Engineer: The site includes the target's only tryptophan, in a helix near its C-terminus. The target is the lambda phage DNA excisionase Xis from Shewanella, and the binder is a nanobody.

Target sequence: MFQQEIEAMQGKVVQQFFSPAQLAKALGIGTTKLYQLFKLEDFPKPTTNPHFKNKYNFQEVKAWIYENEQ

Starting nanobody: EVQLLESGGGLVQPGGSLRLSCAASGRTFTFNIMAWFRQAPGKERELVSEILQGGITFYADSVKGRFTISRDNSKNTLYLQMNSLKPEDTAVYYCNAIVLLGDRFYKYWGQGTLVTVSS

Folding the sequences together gives this model.
Amino acid sequence: MFQQEIEAMQGKVVQQFFSPAQLAKALGIGTTKLYQLFKLEDFPKPTTNPHFKNKYNFQEVKAWIYENEQ
Amino acid sequence: EVQLLESGGGLVQPGGSLRLSCAASGRTFTFNIMAWFRQAPGKERELVSEILQGGITFYADSVKGRFTISRDNSKNTLYLQMNSLKPEDTAVYYCNAIVLLGDRFYKYWGQGTLVTVSS
Repeated sequence: MFQQEIEAMQGKVVQQFFSPAQLAKALGIGTTKLYQLFKLEDFPKPTTNPHFKNKYNFQEVKAWIYENEQ
Repeated sequence: EVQLLESGGGLVQPGGSLRLSCAASGRTFTFNIMAWFRQAPGKERELVSEILQGGITFYADSVKGRFTISRDNSKNTLYLQMNSLKPEDTAVYYCNAIVLLGDRFYKYWGQGTLVTVSS
């Protein structure tokens, strides 16, 4: 577990990189539904940073959510 | 169908406290994200704080340590406890709620409640 994730668990900073399971739990949606969102054309892609393999930048996910039209 | 109504704004002296509430009515959801935004005269609307359904919170640097966001899902109500208020906190505060329905996110906004911090 990377230092950023450890500090987020200790309440020191907001966690920035989330696994799919962590994203689903944070947003309160099922993982099946989350994987359907991953298939949308403009949904943020996982970070290319090798230290955060298969992790999503939560700020990018939030920006995408806030930018969607109703 | 969904309506958000803010309350708790008002005039307060610097160093004072206020507690904002946002009650959601109409069609009942457990919102995936709820947030407070604010807009001061002549400025862009800015995110103040948010709370995810899973409990994770975020605070703008300008309010960290002074403001506390919380939610009560049984009452569909969002709160913002504002302590150590400063004149720069003067703004209209807006409640925002986001829910995933199907494969789309739907956003709802309240009408706002005015907070004025002045001597």

What are we working from?

Analyst: All structures and binding outcomes here come from computation, and none is measured. Numbering runs sequentially along each chain, without an antibody scheme. That tryptophan, Trp64, belongs to a largely hydrophobic target surface with Leu27, Leu37, Ile65 and Tyr66. Every mutation is in the binder.

Engineer: What happens with Q53G and F58Y in CDR2, plus I98G and L100F in CDR3?

Analyst: This mutant is expected to be a much weaker binder, so the start remains the parent sequence. No reliable pose emerges. In the parent, binder Ile98 rests against target Ile65 and Tyr66, and Leu100 against Ile29, Lys33 and Leu37. Glycine may leave a cavity and phenylalanine may crowd its neighbours, but the effects cannot be separated.

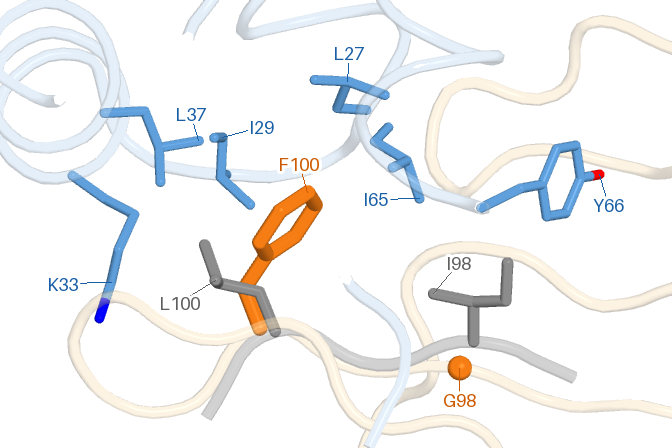
L100F and I98G near target Ile29, Leu37, Ile65 and Tyr66, with old side chains gray, new ones orange and target residues blue. In every panel, a dashed line is a polar contact in that particular model; the text goes by what most predictions agree on, which may be fewer bonds.

Engineer: And Q53Y alone?

Analyst: It is predicted to improve binding, and this mutant becomes the parent sequence. Binder Gln53 lies against target Gly28. Tyrosine keeps that contact, adds Leu27 and makes a backbone hydrogen bond with Ala26. A flat ring probably suits the surface that glycine leaves exposed, although binder Lys107 loses its hydrogen bond to target Tyr66.

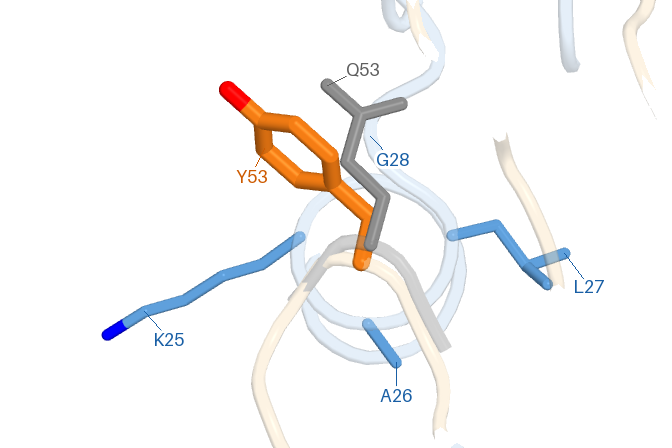
Q53Y beside target Ala26, Leu27 and Gly28.

Engineer: What about N32L and I33L in CDR1, with G102T and R104K in CDR3?

Analyst: Together they are predicted to impair binding and are dropped. Binder Leu32 replaces asparagine's hydrogen bond to the target Leu27 backbone with nonpolar contact, while residue 33 shifts from Leu27 to Lys62 and Tyr66. The CDR3 positions keep their partners, so the lost hydrogen bond is one plausible cause.

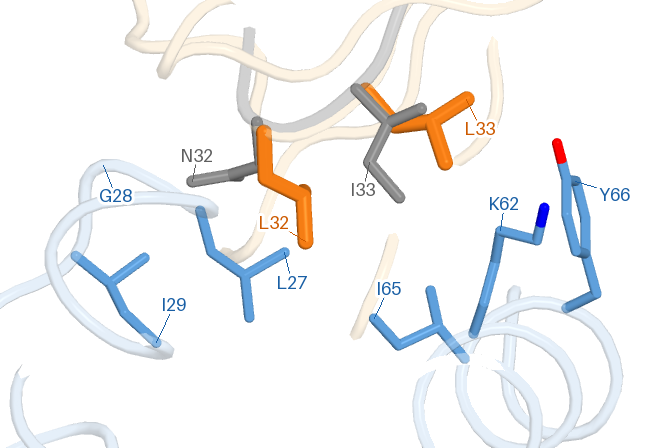
N32L and I33L with target Leu27, Lys62, Ile65 and Tyr66.

Engineer: How do I33V, E50T, F58Q and L100H fare?

Analyst: A far weaker binder is expected, and the parent sequence stays. In CDR2, binder Glu50 forms a salt bridge with target Lys62 and a hydrogen bond with Tyr66; threonine manages only a hydrogen bond to Lys62. Binder His100 no longer reaches target Leu37, and Val33 moves to Tyr66. New hydrogen bonds from binder Gln58 apparently cannot make up for the lost charge pairing and hydrophobic contact.

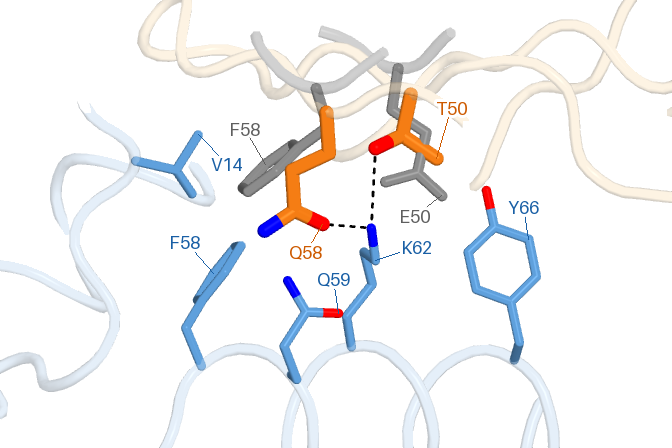
F58Q and E50T near target Val14, Phe58, Gln59, Lys62 and Tyr66.

Engineer: What does Y106V do in CDR3?

Analyst: Predicted binding is essentially unchanged, and the mutation is not adopted. Binder Tyr106 leans on the target's terminal Gln70, whereas valine has no lasting partner. Binder Phe105 also loses a backbone hydrogen bond to Gln70 but gains contact with Ile29. The ring at 106 seems dispensable.

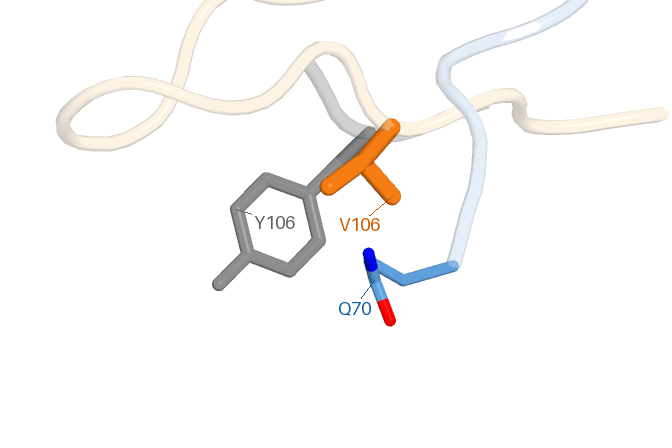
Y106V next to target Gln70.

Engineer: Suppose we combine I33V, G54I, T57I and I98W.

Analyst: That is predicted to impair binding severely, leaving the parent sequence in place. The pose is too uncertain to interpret. In the parent, CDR2's Gly54 makes a backbone hydrogen bond with target Ala26, and a branched side chain might obstruct that approach. Tryptophan might also overfill the space by target Ile65 and Tyr66.

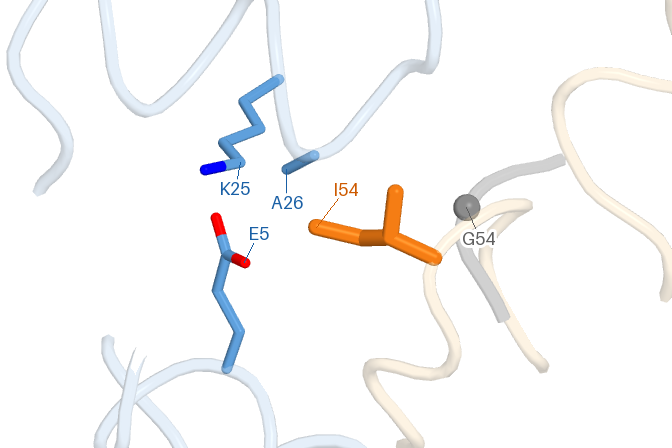
G54I near target Lys25 and Ala26.

Engineer: And F58N by itself?

Analyst: It is expected to be a weaker binder, so we keep the parent sequence. The binder's Phe58 sits against Val14 and the target's own Phe58. Asparagine only grazes target Lys62, suggesting that the cost comes from uncovering this hydrophobic patch.

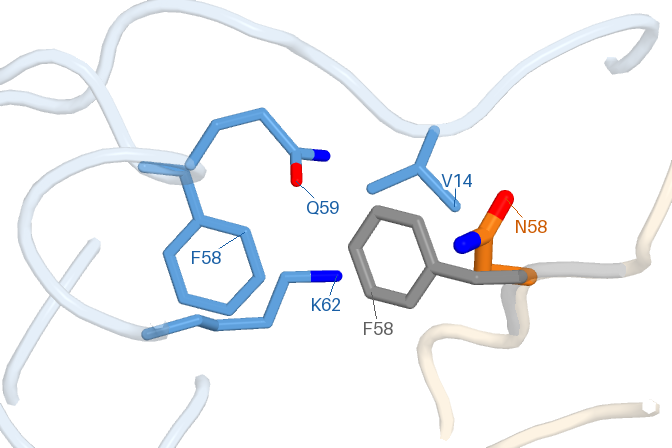
F58N with target Val14, Phe58 and Lys62.

Engineer: What of N32S, E50Y, L52I and K107Y?

Analyst: The set is predicted to impair binding greatly and is discarded. There is no dependable pose. Tyrosine at binder position 50 cannot form the salt bridge with target Lys62, and isoleucine reshapes residue 52, which meets target Ala26 and Phe58. Either could matter, as could the other mutations.

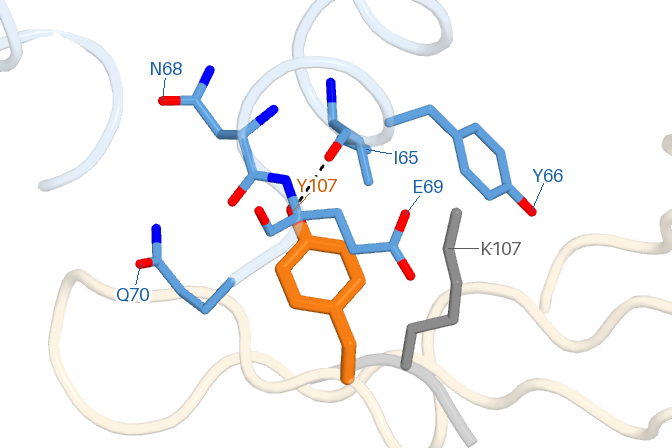
K107Y near target Tyr66, Asn68 and Glu69.

Engineer: What if N32S comes with F58N, L101I and Y106V?

Analyst: This one is expected to be a stronger binder and takes over as the parent sequence. Binder Ser32 keeps the hydrogen bond to the target Leu27 backbone and also nestles against that residue, while Lys107 regains its bond to target Tyr66. Binder Ile101 and Val106 have no steady partners, and several contacts disappear. Since F58N alone is unfavourable and Y106V neutral, serine may help, but the contacts do not fully explain the gain.

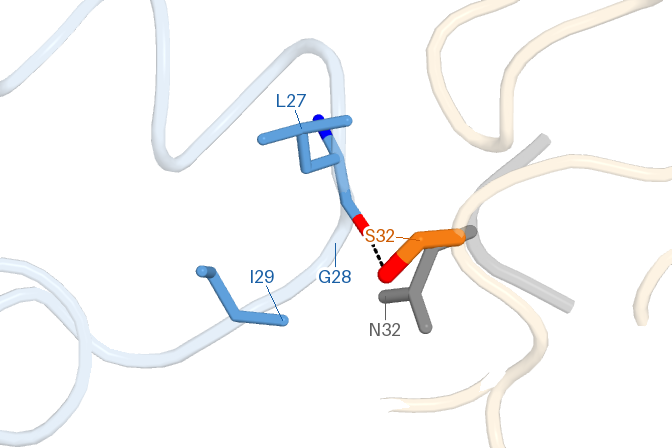
N32S beside target Leu27, Gly28 and Ile29.

Engineer: How does K107Y do alone on that background?

Analyst: The mutation is predicted to impair binding and is left out. Binder Lys107, in CDR3, lies along target Tyr66 and hydrogen-bonds to its backbone. Tyrosine keeps this, adds a bond to the Ile65 backbone, and touches Asn68 and Glu69. Extra contact therefore fails to explain the result; perhaps a positive charge suits the target's acidic C-terminus.

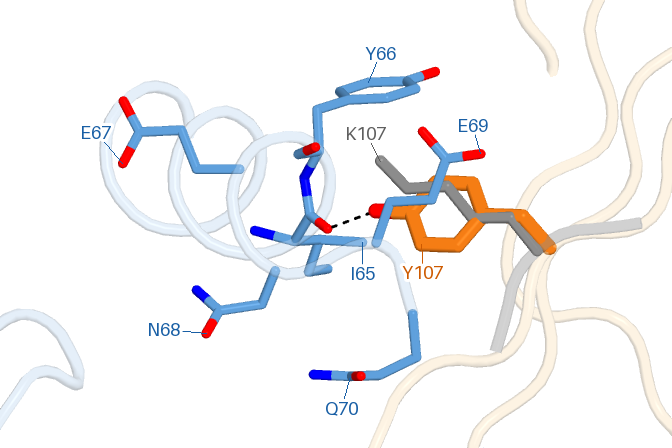
K107Y among target Ile65, Tyr66, Asn68 and Glu69.

Engineer: What about T28D, T30I and A35G in CDR1, with D103L in CDR3?

Analyst: They are predicted to improve binding, and all enter the parent sequence. Binder Asp103 only skims target Leu37 and Leu40, whereas leucine settles against Gln36 and Leu37. Replacing a charge beside nonpolar residues is a plausible benefit, though it is not isolated. Binder Ile30 retains contact with target Gly28, Lys107 gains Glu69, and Asp28 and Gly35 have no steady partners.

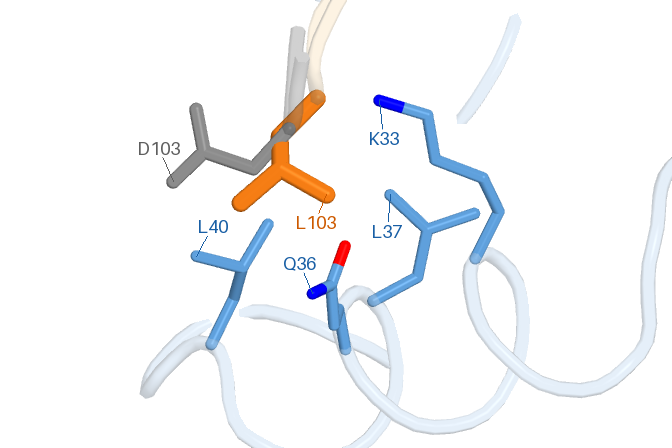
D103L with target Gln36, Leu37 and Leu40.

Engineer: Take I33L, Y53I, N58G and G102F.

Analyst: We would expect a weaker binder, so the parent sequence holds. Binder Ile53 still touches target Leu27 but gives up Gly28 and the Ala26 hydrogen bond, and Ile30 loses Gly28 too. Binder Leu33 adds target Tyr66, while Gly58 and Phe102 find nothing steady. The looser hold around target Gly28 may be responsible.

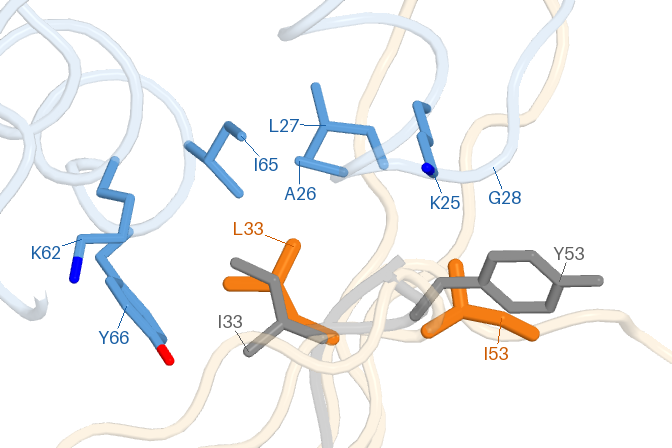
Y53I and I33L near target Ala26, Leu27, Gly28, Ile65 and Tyr66.

Engineer: What follows from S32N, G35A, Y53Q and N58Y?

Analyst: These are predicted to impair binding, and none is kept. Binder Tyr58 restores aromatic contact with target Val14 and Phe58. However, binder Gln53 lacks the Ala26 hydrogen bond, Asn32 keeps only its hydrogen bond to Leu27, and Ile30 leaves Gly28. Those losses seem to outweigh the recovered patch.

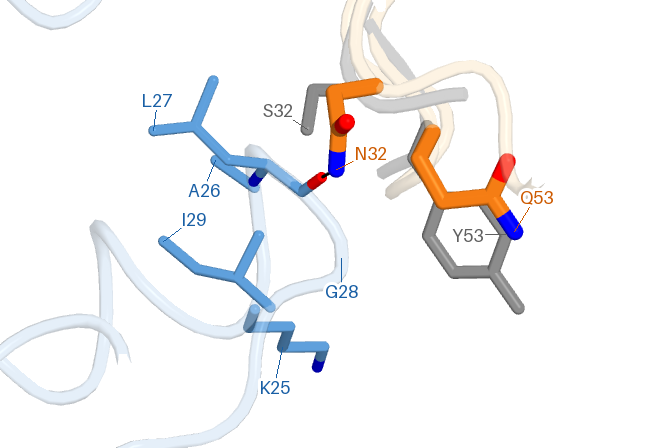
Y53Q and S32N beside target Ala26, Leu27 and Gly28.

Engineer: And S32N with Y53H, N96T and F105V?

Analyst: That mutant is expected to be a weaker binder and is set aside. Binder His53 retains only target Gly28. In CDR3, Phe105 spans target Leu37, Trp64 and Ile65; the shorter valine loses Leu37 and picks up Asn68, Glu69 and Gln70. Binder Leu100 also loses target Ile29, so reduced hydrophobic burial may contribute.

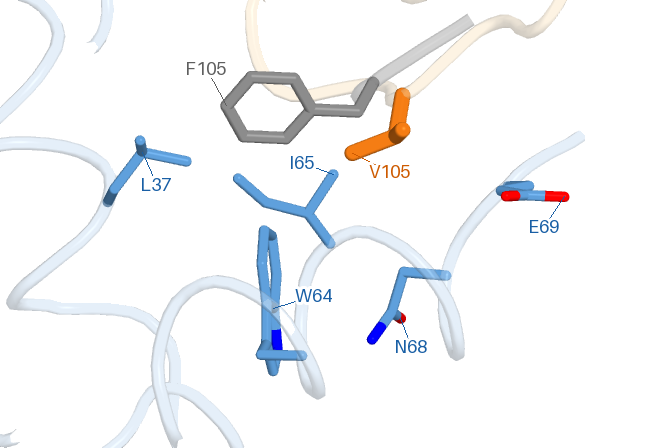
F105V near target Leu37, Trp64 and Ile65.

Engineer: How about I30L, G54S, L103Q and F105V?

Analyst: The combination is predicted to impair binding, so the parent sequence carries on. Binder Ser54 preserves the bond to target Ala26, but Leu30 hardly reaches Gly28. Binder residues 100, 103 and 105 all lose target Leu37. New hydrogen bonds from binder Gln103 and Lys107 appear to be poor compensation for uncovering that leucine.

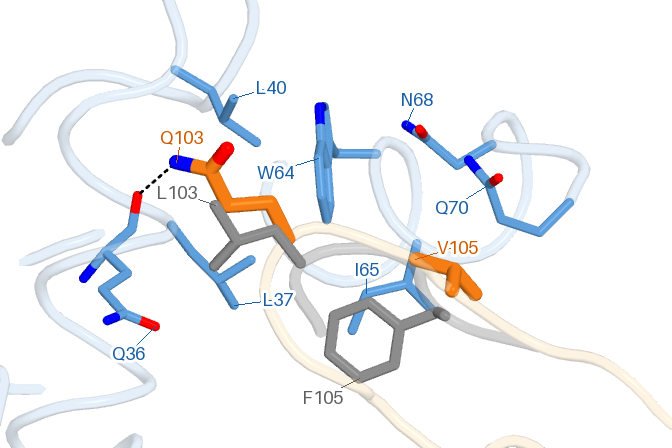
F105V and L103Q with target Gln36, Leu37, Trp64 and Ile65.

Engineer: What do Y53Q, I56L, L103Y and V106H give?

Analyst: A much weaker binder is expected, and they are not retained. Binder Gln53 again lacks the bond to target Ala26, and Tyr103 trades Leu37 for Lys33. Binder Leu56 and His106 still meet target Phe18 and Gln70 respectively. The losses point in the predicted direction but do not clearly account for its size.

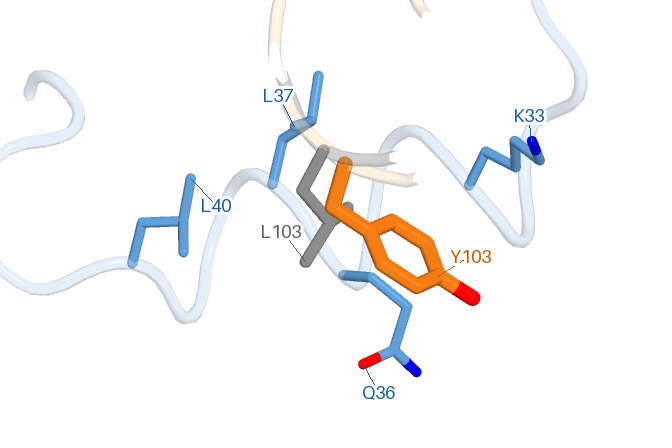
L103Y near target Lys33, Gln36 and Leu37.

Engineer: Consider I33D, Y53R, G54E and F105Y.

Analyst: They are predicted to impair binding sharply, so nothing carries forward. No trustworthy pose is available. Binder Ile33 meets target Ile65 in the parent, and residues 53 and 54 approach Ala26 closely. Charges at these positions would probably be costly to bury.

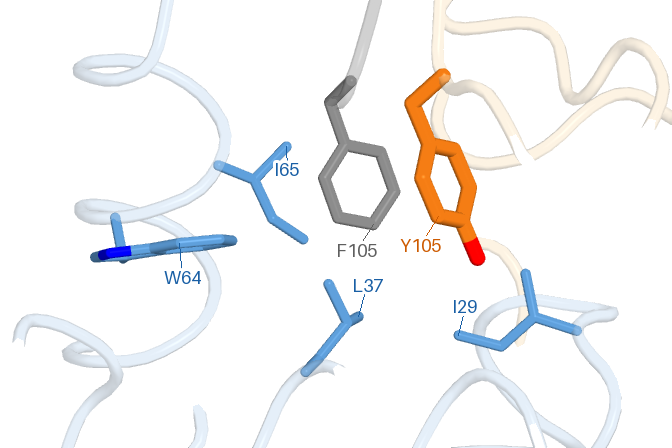
F105Y laid onto the parent's pose, near target Leu37, Trp64 and Ile65.

Engineer: And S32E, I33K, F105Y and K107A?

Analyst: This is expected to be a far weaker binder, and the parent sequence stands. Its placement is unresolved. The mutations put charges where the parent meets target Leu27 and Ile65, add a hydroxyl to the ring by Trp64, and remove the lysine beside Tyr66 and Glu69. Any of these could contribute.

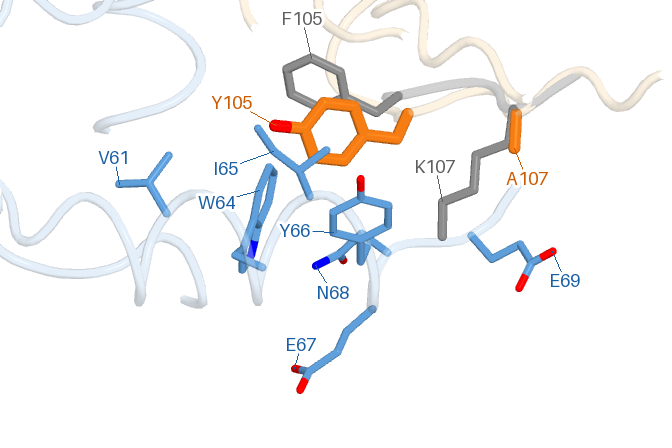
F105Y and K107A laid onto the parent's pose, near target Trp64, Ile65, Tyr66 and Glu69.

Engineer: What about L52F, N58I, L100Y and R104E?

Analyst: The group is predicted to impair binding and is not adopted. Binder Phe52 exchanges target Ala26 for Lys62, Ile58 reaches Val14, and Tyr100 keeps leucine's partners. Binder Glu104 largely lets go of target Gln70, and Leu103 loses Leu37. The larger rings may displace neighbours, and glutamate may be repelled by the acidic C-terminus.

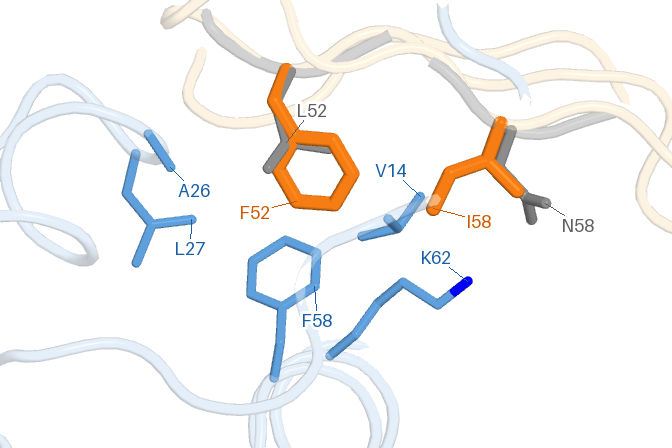
L52F and N58I with target Val14, Ala26, Leu27, Phe58 and Lys62.

Engineer: Which design comes out best overall?

Analyst: The one carrying T28D, T30I, N32S, A35G, Q53Y, F58N, L101I, D103L and Y106V. It is expected to be a much stronger binder than the start, with a confidently modelled interface.

Final nanobody: EVQLLESGGGLVQPGGSLRLSCAASGRDFIFSIMGWFRQAPGKERELVSEILYGGITNYADSVKGRFTISRDNSKNTLYLQMNSLKPEDTAVYYCNAIVLIGLRFVKYWGQGTLVTVSS

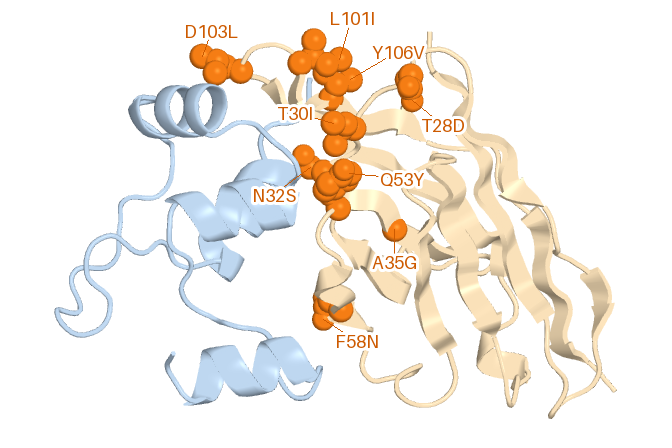
The final complex, with the target pale blue, the binder pale orange and side chains that differ from the start as orange spheres.

Engineer: So what does this target want from a binder?

Analyst: The predictions favor a close fit around target Ala26, Leu27 and Gly28, using binder Tyr53, a small hydrogen-bonding Ser32 and Gly54. They favor hydrophobic cover of target Leu37, Trp64 and Ile65 by binder Ile33, Ile98, Leu100, Leu103 and Phe105, with Leu52 and Ile56 against target Phe58 and Phe18. Charged binder residues fit at Glu50, paired with target Lys62, and Lys107, beside Tyr66 and Glu69. Binder position 106 needs no ring, and the ring at 58 helps but can be given up in a suitable combination.

The predictions argue against burying charges, uncovering target Leu37, or replacing those charged partners just to add contact. Most of these preferences come from combined mutations, so the support is clearest for the individually compared Tyr53 and Lys107.